Sequence changes in a minibinder against an HTH gntR-type domain-containing protein

The target was an HTH gntR-type domain-containing protein from Lachnospiraceae.

Target sequence: MNKKLEIIINFKTSVPFYEQIVNQIKASILNRELDDGELLPSVRTLAKELEISILTVQKAFESLRQEGIIESVVGKGNYVKYDYIHKIEDEDIQSFESRIESIVREAKKRNLSENELINLVRLFYCD

Starting binder sequence: PPALRGRRYSRAELVRLFQEAPREFAARQRAAGRDYGPRELERRFDESPEGRAFLEAFDAVDEAERRQ

Here is the predicted structure of the unmutated complex.
């Protein structure tokens, strides 16, 4: 399934253009609209497409690189960094697992059986 | 700065130099009584001698990396 990077610059806000680019690329990665290891458009290509300064896009990409979100590969360009995506996913999963553990602990205190808890989960999946 | 012309820079050196230049440019415009919005400031920096030097320097680094 092909995912498309789509960036829209708001010229009427006080938010710097480079920051808008950074935020939208981060959002695309978190929403999995950009795949891990995906090659980003070149700085010049993106600047032309967005009709903004090349140096603005360069600043955005350097900010992303400094945060560890993308990696520059000699001769190839800028790629979404694999470790960043997995780090975010692992943290989300761990938080979810902690919440489930807490629910199970409370269920056990109320003498709810495993089957009764599973049936409750199935009920919410049917909404 | 204008001193960028004719010198080779690593990407790290160039990025470090670039971090301050747009802010200093904007401050100079404000000190001169010019209160440009962000879009106008970026355009004017790009067209300035310093902005052109950065564009050339980034092009040179990109070309050198492509040859490796």
């Amino acid at each position: 399934m092909n995912k498309k990077l789509e960036i829209i610059i708001n010229f009427k806000t006080s938010v710097p253009f480079y920051e808008q680019i950074v935020n939208q690329i981060k959002a695309s990665i978190l929403n999995r609209e950009l795949d891990d290891g995906e090659l980003l458009p070149s700085v010049r290509t993106l600047a032309k497409e967005l009709e903004i300064s090349i140096l603005t896009v360069q600043k955005a990409f350097e900010s992303l690189r400094q945060e560890g979100i993308i990696e520059s590969v000699v001769g190839k360009g800028n790629y979404v960094k694999y470790d960043y995506i997995h780090k975010i996913e692992d943290e989300d999963i761990q938080s979810f697992e902690s919440r489930i553990e807490s629910i199970v602990r409370e269920a056990k205190k109320r003498n709810l059986s495993e089957n009764e808890l599973i049936n409750l989960v199935r009920l919410f999946y049917c909404d | 700065p204008p001193a960028l012309r004719g010198r080779r820079y690593s990407r790290a050196e160039l990025v470090r130099l670039f971090q301050e230049a747009p802010r200093e440019f904007a401050a100079r415009q404000r000190a001169a009584g010019r209160d440009y919005g962000p879009r106008e400031l970026e355009r004017r920096f790009d067209e300035s001698p310093e902005g052109r030097a950065f564009l050339e320097a980034f092009d040179a680094v990109d070309e050198a990396e492509r040859r490796q």

All structures and outcomes below were computed predictions, and none was tested experimentally.

1. Given the change of Asp59 to Arg in binder helix 3, binding was expected to be weaker than for the starting design. Neither sequence could be placed reliably on the target, so no contact explained the difference. The starting design remained the best design so far.

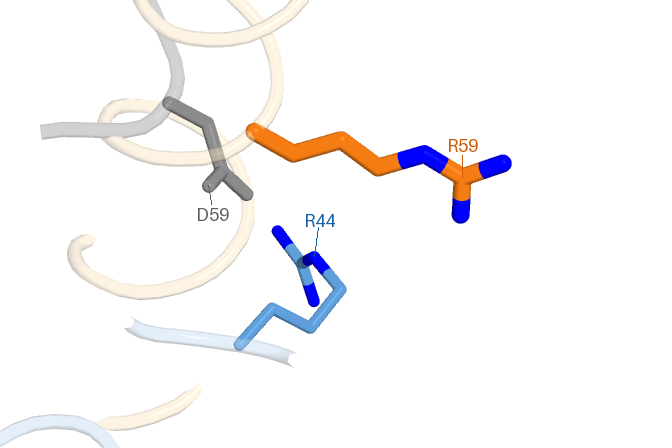
Asp59 to Arg, with the old side chain in gray, the new one in orange and target Arg44 in blue. In every panel, a dashed line is a polar contact in that particular model; a bond that most other predictions lack is treated as absent in the text.

2. For Gln29 to Leu in helix 1, with Glu42 to Asp and Asp46 to Glu in helix 2, the direction of predicted binding was sharply upward. A defined binding mode emerged, in which Asp42 lay against target Phe17 and hydrogen-bonded to target Ser53 and Thr56. Glu46 hydrogen-bonded to the backbone of target Ile54 and Leu55, at the start of a helix, where exposed amide groups typically suit a carboxylate. Leu29 made no lasting contact. The separate contributions were not resolved, and all three changes were carried forward.

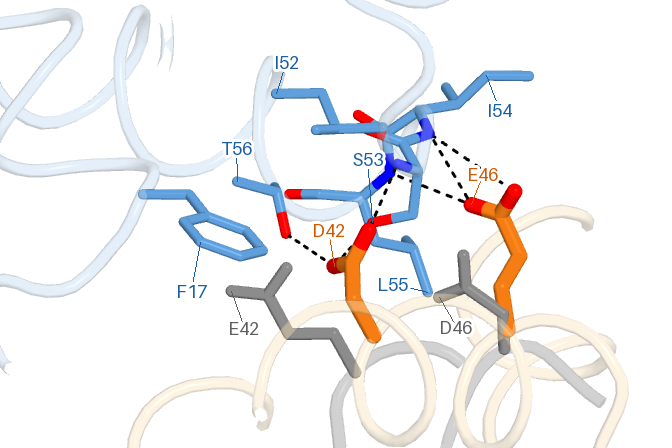
Glu42 to Asp and Asp46 to Glu, with target Phe17 and Ile52 through Thr56.

3. Put simply, returning Asp42 to Glu was predicted to make the binder hold far less tightly than the best design so far. The longer side chain still reached target Phe17 and Thr56 but lost its hydrogen bonds to Ser53. In this background, the shorter acid apparently fitted that site better.

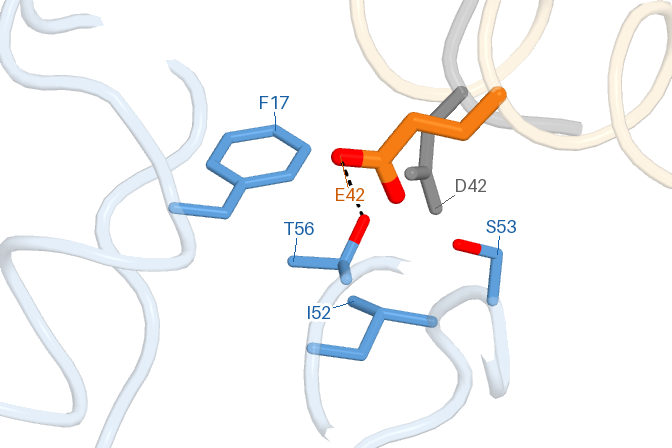
Asp42 to Glu, with target Phe17, Ile52, Ser53 and Thr56.

4. Where Glu65 to Ile was introduced in helix 3, computed affinity fell steeply. Glu65 had only grazed target Val74, yet the variant had no dependable placement. So marginal a contact did not account for the loss.

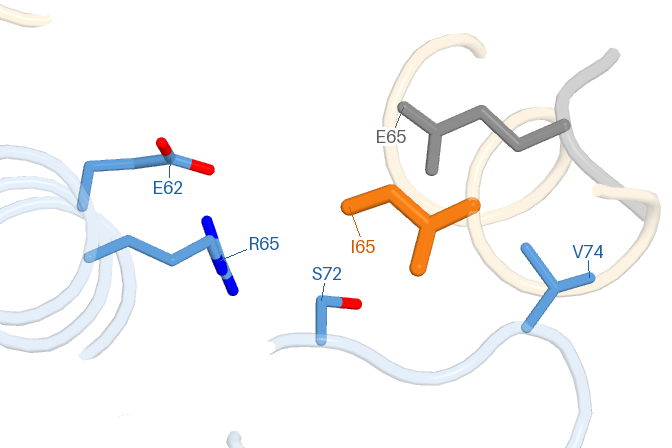
Glu65 to Ile, overlaid on the earlier pose, with target Glu62, Arg65, Ser72 and Val74.

5. The modelled interface after Gln19 to Arg in helix 1 was much less stable. Gln19 had lightly touched target Lys59, and with arginine the binding mode became uncertain. Repulsion between neighbouring positive charges was a plausible cause.

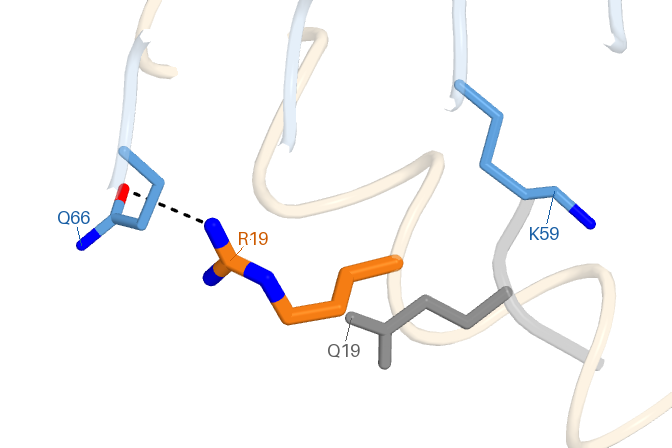
Gln19 to Arg, with target Lys59 and Gln66.

6. Given Phe58 to Tyr in helix 3, binding was expected to be greatly diminished. Phe58 had rested against target Leu55 and Gln58, whereas the variant could not be positioned with confidence. The added hydroxyl may have been hard to accommodate in a largely nonpolar contact.

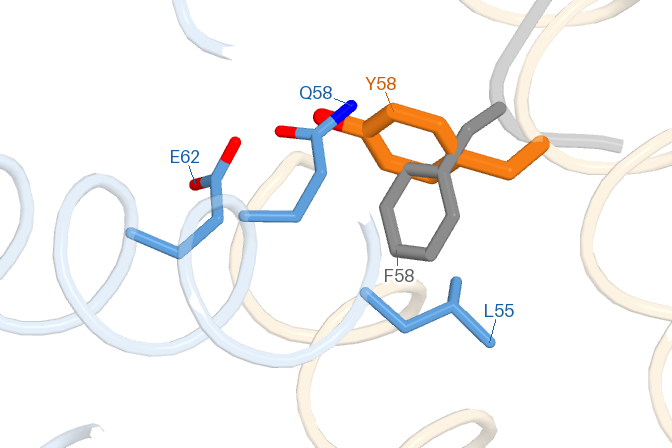
Phe58 to Tyr, overlaid on the earlier pose, with target Leu55, Gln58 and Glu62.

7. For Arg39 to Ala in helix 2, with Gly51 to Phe and Val61 to Leu in helix 3, predicted binding moved sharply downward. Arg39 had contacted target Phe11 and formed a salt bridge with Glu51. Binder Gly51 had brushed target Leu55, and binder Val61 had no consistent partner. No clear binding mode remained, perhaps through loss of the long arginine side chain or crowding at binder position 51.

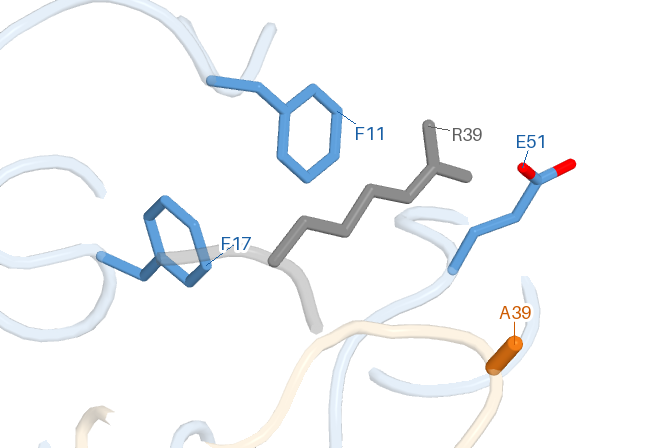
Arg39 to Ala, overlaid on the earlier pose, with target Phe11, Phe17 and Glu51.

8. In short, Phe18 to Lys in helix 1 was predicted to make the binder adhere much less tightly. The ring had lain against target Leu55 and Lys59, and the variant lacked a reliable placement. Lysine probably removed nonpolar packing while bringing like charges together.

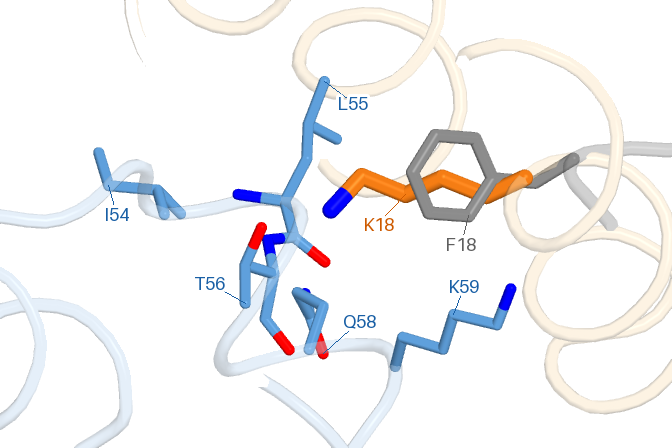
Phe18 to Lys, overlaid on the earlier pose, with target Ile54, Leu55, Thr56, Gln58 and Lys59.

9. Where Arg11 to Lys, Gln19 to Asp and Pro22 to Tyr were combined in helix 1, predicted affinity climbed substantially. Asp19 formed a salt bridge with target Lys59, against which binder Val15 now also packed. Arg11 had paired with target Glu62 but sat near the like-charged Arg65, whereas Lys11 only skimmed target Gln58 and Glu62. Position 22 made no persistent contact before or after, and binder Asp42 lost its hold on target Ser53. The new charge pair plausibly helped, although it was not isolated. All three changes were carried forward.

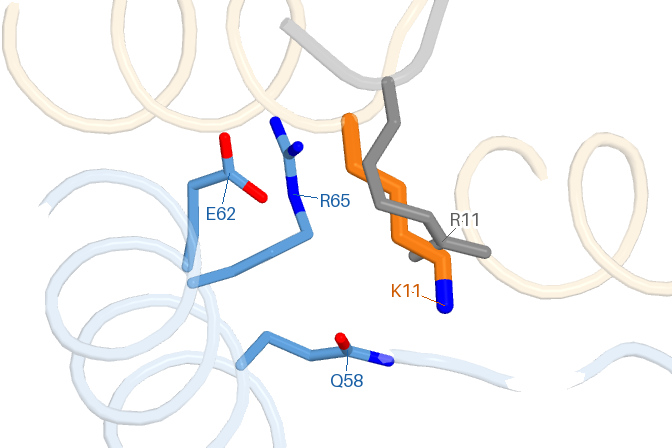
Arg11 to Lys, with target Gln58, Glu62 and Arg65.

10. The modelled interface after Pro1 to Val was about as stable as before. Neither residue, in the binder's N-terminal loop, engaged the target consistently, and the change was not retained.

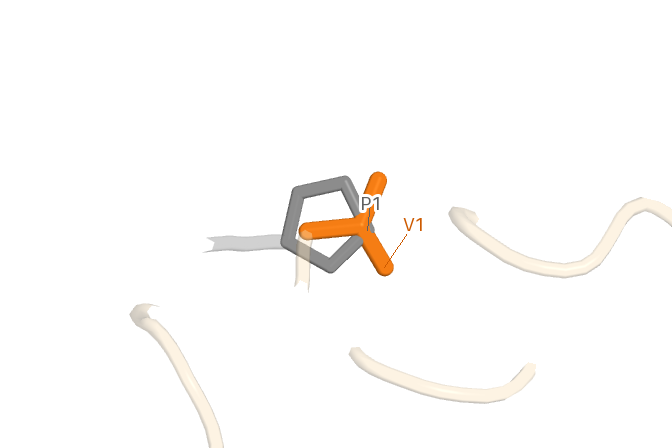
Pro1 to Val, with no target residue near enough to be drawn.

11. Given the reversion of Lys11 to Arg, binding was expected to be much weaker. Arginine hydrogen-bonded to target Gln58 but again approached Arg65. Binder Glu46 also lost its packing on target Ile54 and Leu55 and its hydrogen bond to the Leu55 backbone, although binder Asp42 touched target Ser53 again. This trial isolated Lys11 as a contributor to the gain in trial 9, perhaps because the smaller cation was more easily accommodated near target Arg65.

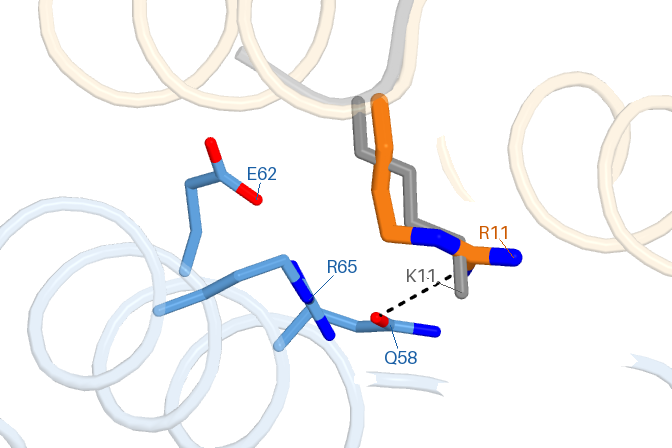
Lys11 to Arg, with target Gln58, Glu62 and Arg65.

12. For Arg39 to Trp, predicted binding showed no clear movement. Tryptophan preserved the packing on target Phe11 and Phe17 and the hydrogen bond to the Glu51 backbone, but not the salt bridge. Binder Asp42 regained its hydrogen bonds to target Ser53. A large side chain thus seemed able to serve here without a charge, but Arg39 was kept.

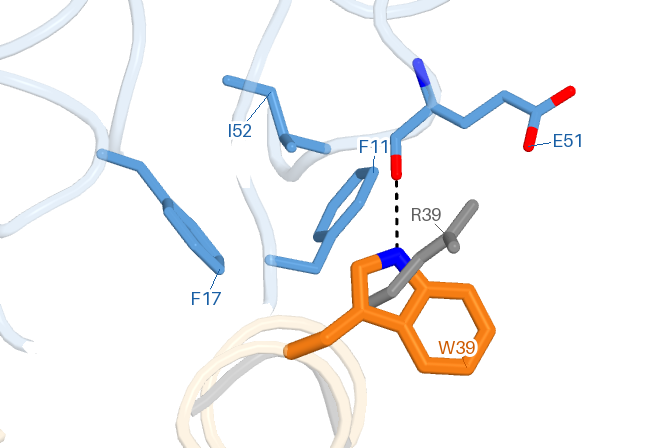
Arg39 to Trp, with target Phe11, Phe17, Glu51 and Ile52.

13. Put simply, Phe58 to Arg was predicted to loosen binding greatly. The ring that had met target Leu55 and Gln58 was gone, and the complex became poorly defined. Together with trial 6, this suggested that the site disfavored polar groups.

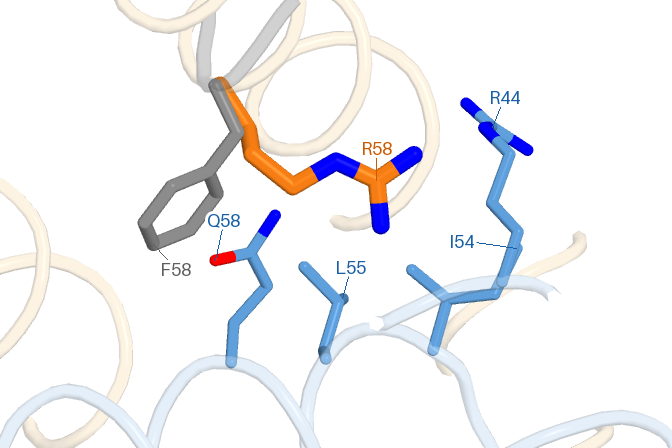
Phe58 to Arg, overlaid on the earlier pose, with target Arg44, Ile54, Leu55 and Gln58.

14. Where Val15 to Glu, Asp19 to Pro and Phe58 to Tyr were made together, computed affinity dropped sharply. No trustworthy placement was obtained. Val15 had packed against target Lys59 and Glu62, so an acid there may have been repelled by the latter. Proline could not replace the salt bridge to target Lys59 and may have distorted helix 1. Tyr58 had already been unfavorable alone in an earlier background.

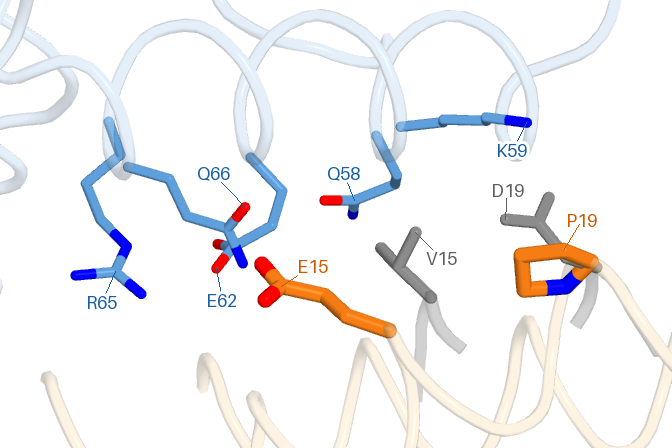
Val15 to Glu and Asp19 to Pro, overlaid on the earlier pose, with target Gln58, Lys59, Glu62, Arg65 and Gln66.

15. The interface after Asp42 to His was predicted to be far less stable. Asp42 had hydrogen-bonded to target Thr56, and the variant had no well-defined position. A bulkier, mostly neutral ring was probably a poor substitute for the carboxylate.

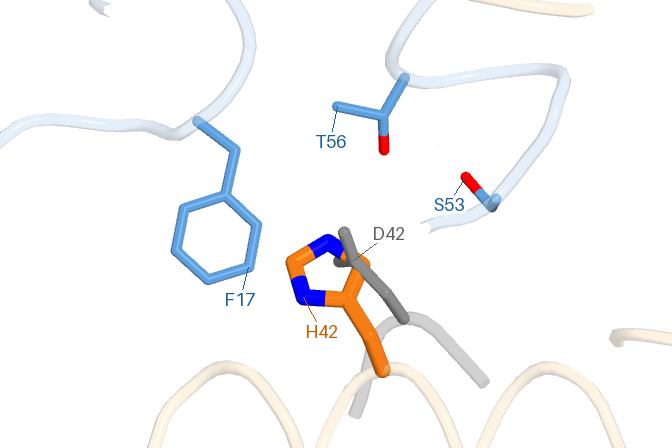
Asp42 to His, with target Phe17, Ser53 and Thr56.

16. Given Lys11 to Arg, Val15 to Asp and Glu65 to Gln, binding was expected to be greatly reduced. The variant's orientation was uncertain. Arg11 alone had caused a large predicted loss, and Asp15 may have added repulsion where valine had met target Glu62. The effect of replacing Glu65, which had scarcely reached target Val74, could not be separated.

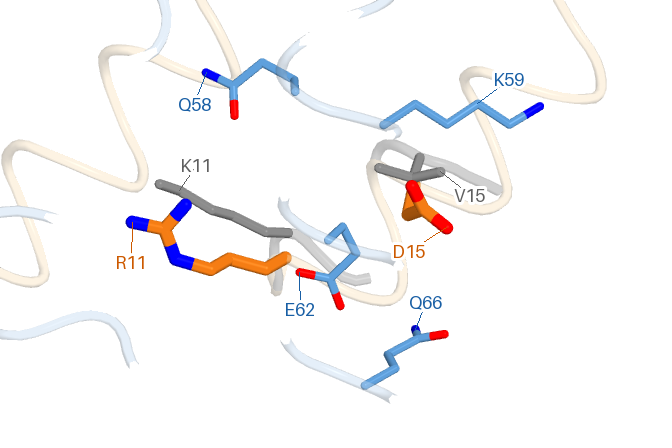
Val15 to Asp and Lys11 to Arg, overlaid on the earlier pose, with target Gln58, Lys59, Glu62 and Gln66.

17. For Asp42 to Pro, the direction of computed binding was steeply downward. The hydrogen bond to target Thr56 gave way to glancing contacts with Ser53 and Thr56, and binder Arg39 lost its salt bridge to target Glu51. Proline has no hydrogen-bonding side chain and may also have disturbed helix 2.

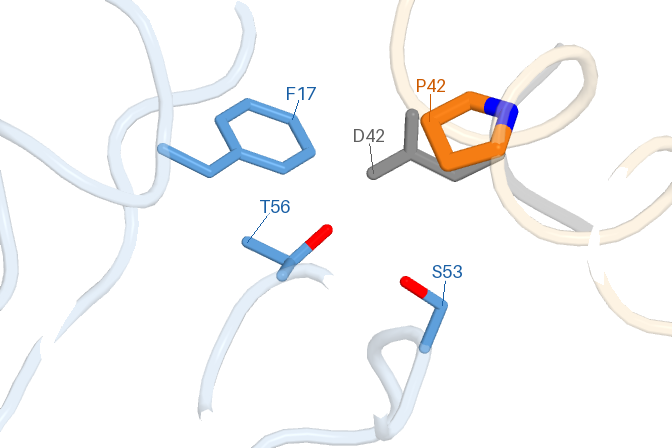
Asp42 to Pro, with target Phe17, Ser53 and Thr56.

18. In short, Asp42 to Glu was predicted to make the best design so far bind more tightly. Glutamate kept the hydrogen bond to target Thr56, added one to the Ser53 backbone and packed against Phe17 and Ser53. The same change had been strongly unfavorable in trial 3, when aspartate already reached Ser53. The intervening helix 1 changes may have altered the fit so that a longer side chain was useful. Glu42 was carried forward.

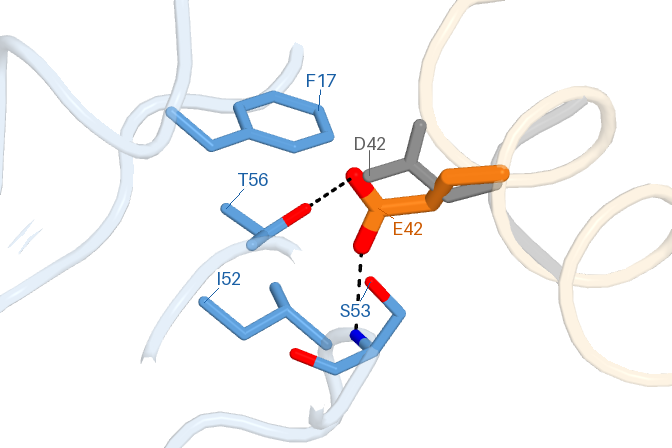
Asp42 to Glu, with target Phe17, Ile52, Ser53 and Thr56.

19. Where Val15 to Asp was combined with Phe54 to Val and Glu65 to Met, predicted affinity declined. The binder shifted, and Asp15 took over the salt bridge to target Lys59 from Asp19. In helix 3, Val54 lost the contact that phenylalanine had made with target Leu55, while Met65 met target Arg65. Binder Tyr9 and Lys11 found new partners, but binder Arg39 left target Phe17. The losses apparently outweighed the gains, and the changes were not retained.

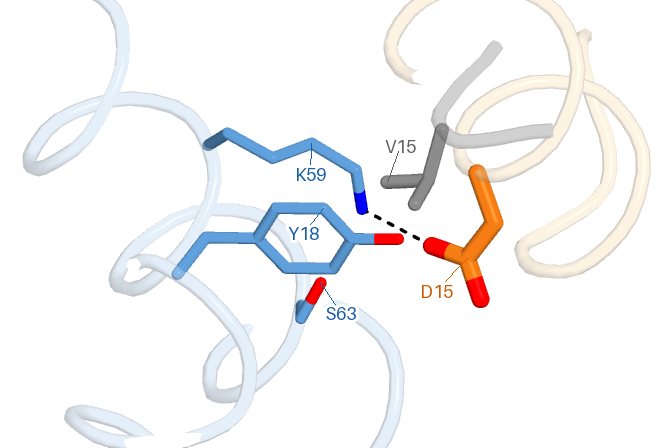
Val15 to Asp, with the old binder overlaid on the new pose beside target Tyr18, Lys59 and Ser63.

The best design overall came from trial 18 and was predicted to bind far better than the start, with a confidently modelled interface. It carried Arg11 to Lys, Gln19 to Asp, Pro22 to Tyr, Gln29 to Leu and Asp46 to Glu, with position 42 restored to glutamate.

Final binder sequence: PPALRGRRYSKAELVRLFDEAYREFAARLRAAGRDYGPRELERRFEESPEGRAFLEAFDAVDEAERRQ

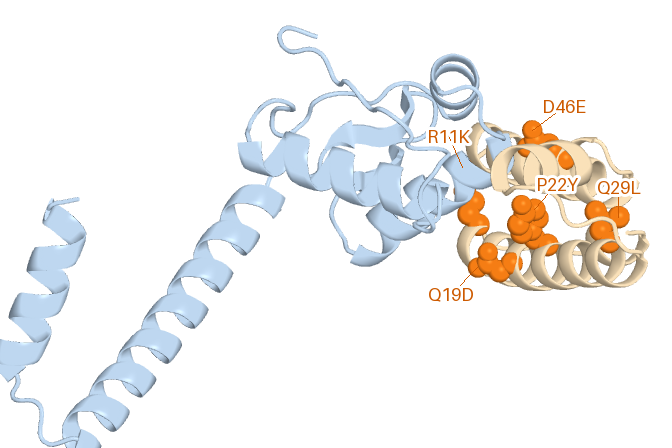
The final complex, with the target in pale blue, the binder in pale orange and side chains differing from the start as orange spheres.

Overall, the predictions favored acids at binder positions 42 and 46, hydrogen-bonding to the target segment from Ser53 to Thr56, with the preferred length at 42 depending on the rest of the binder. They also favored a nonpolar cluster of binder Phe18, Phe45, Phe54, Leu55 and Phe58 around target Leu55, and a large residue, arginine or tryptophan, at position 39 against target Phe11 and Phe17. Binder Asp19 and Asp59 complemented target Lys59 and Arg44, respectively, while binder Val15 supplied compact packing against target Lys59 and Glu62.

The predictions disfavored arginine at binder positions 11, 19 and 59, more polar replacements for Phe18 or Phe58, histidine or proline at 42 and, for unclear reasons, isoleucine at 65. Acids at position 15 appeared only in designs predicted to bind more weakly, although always alongside other changes.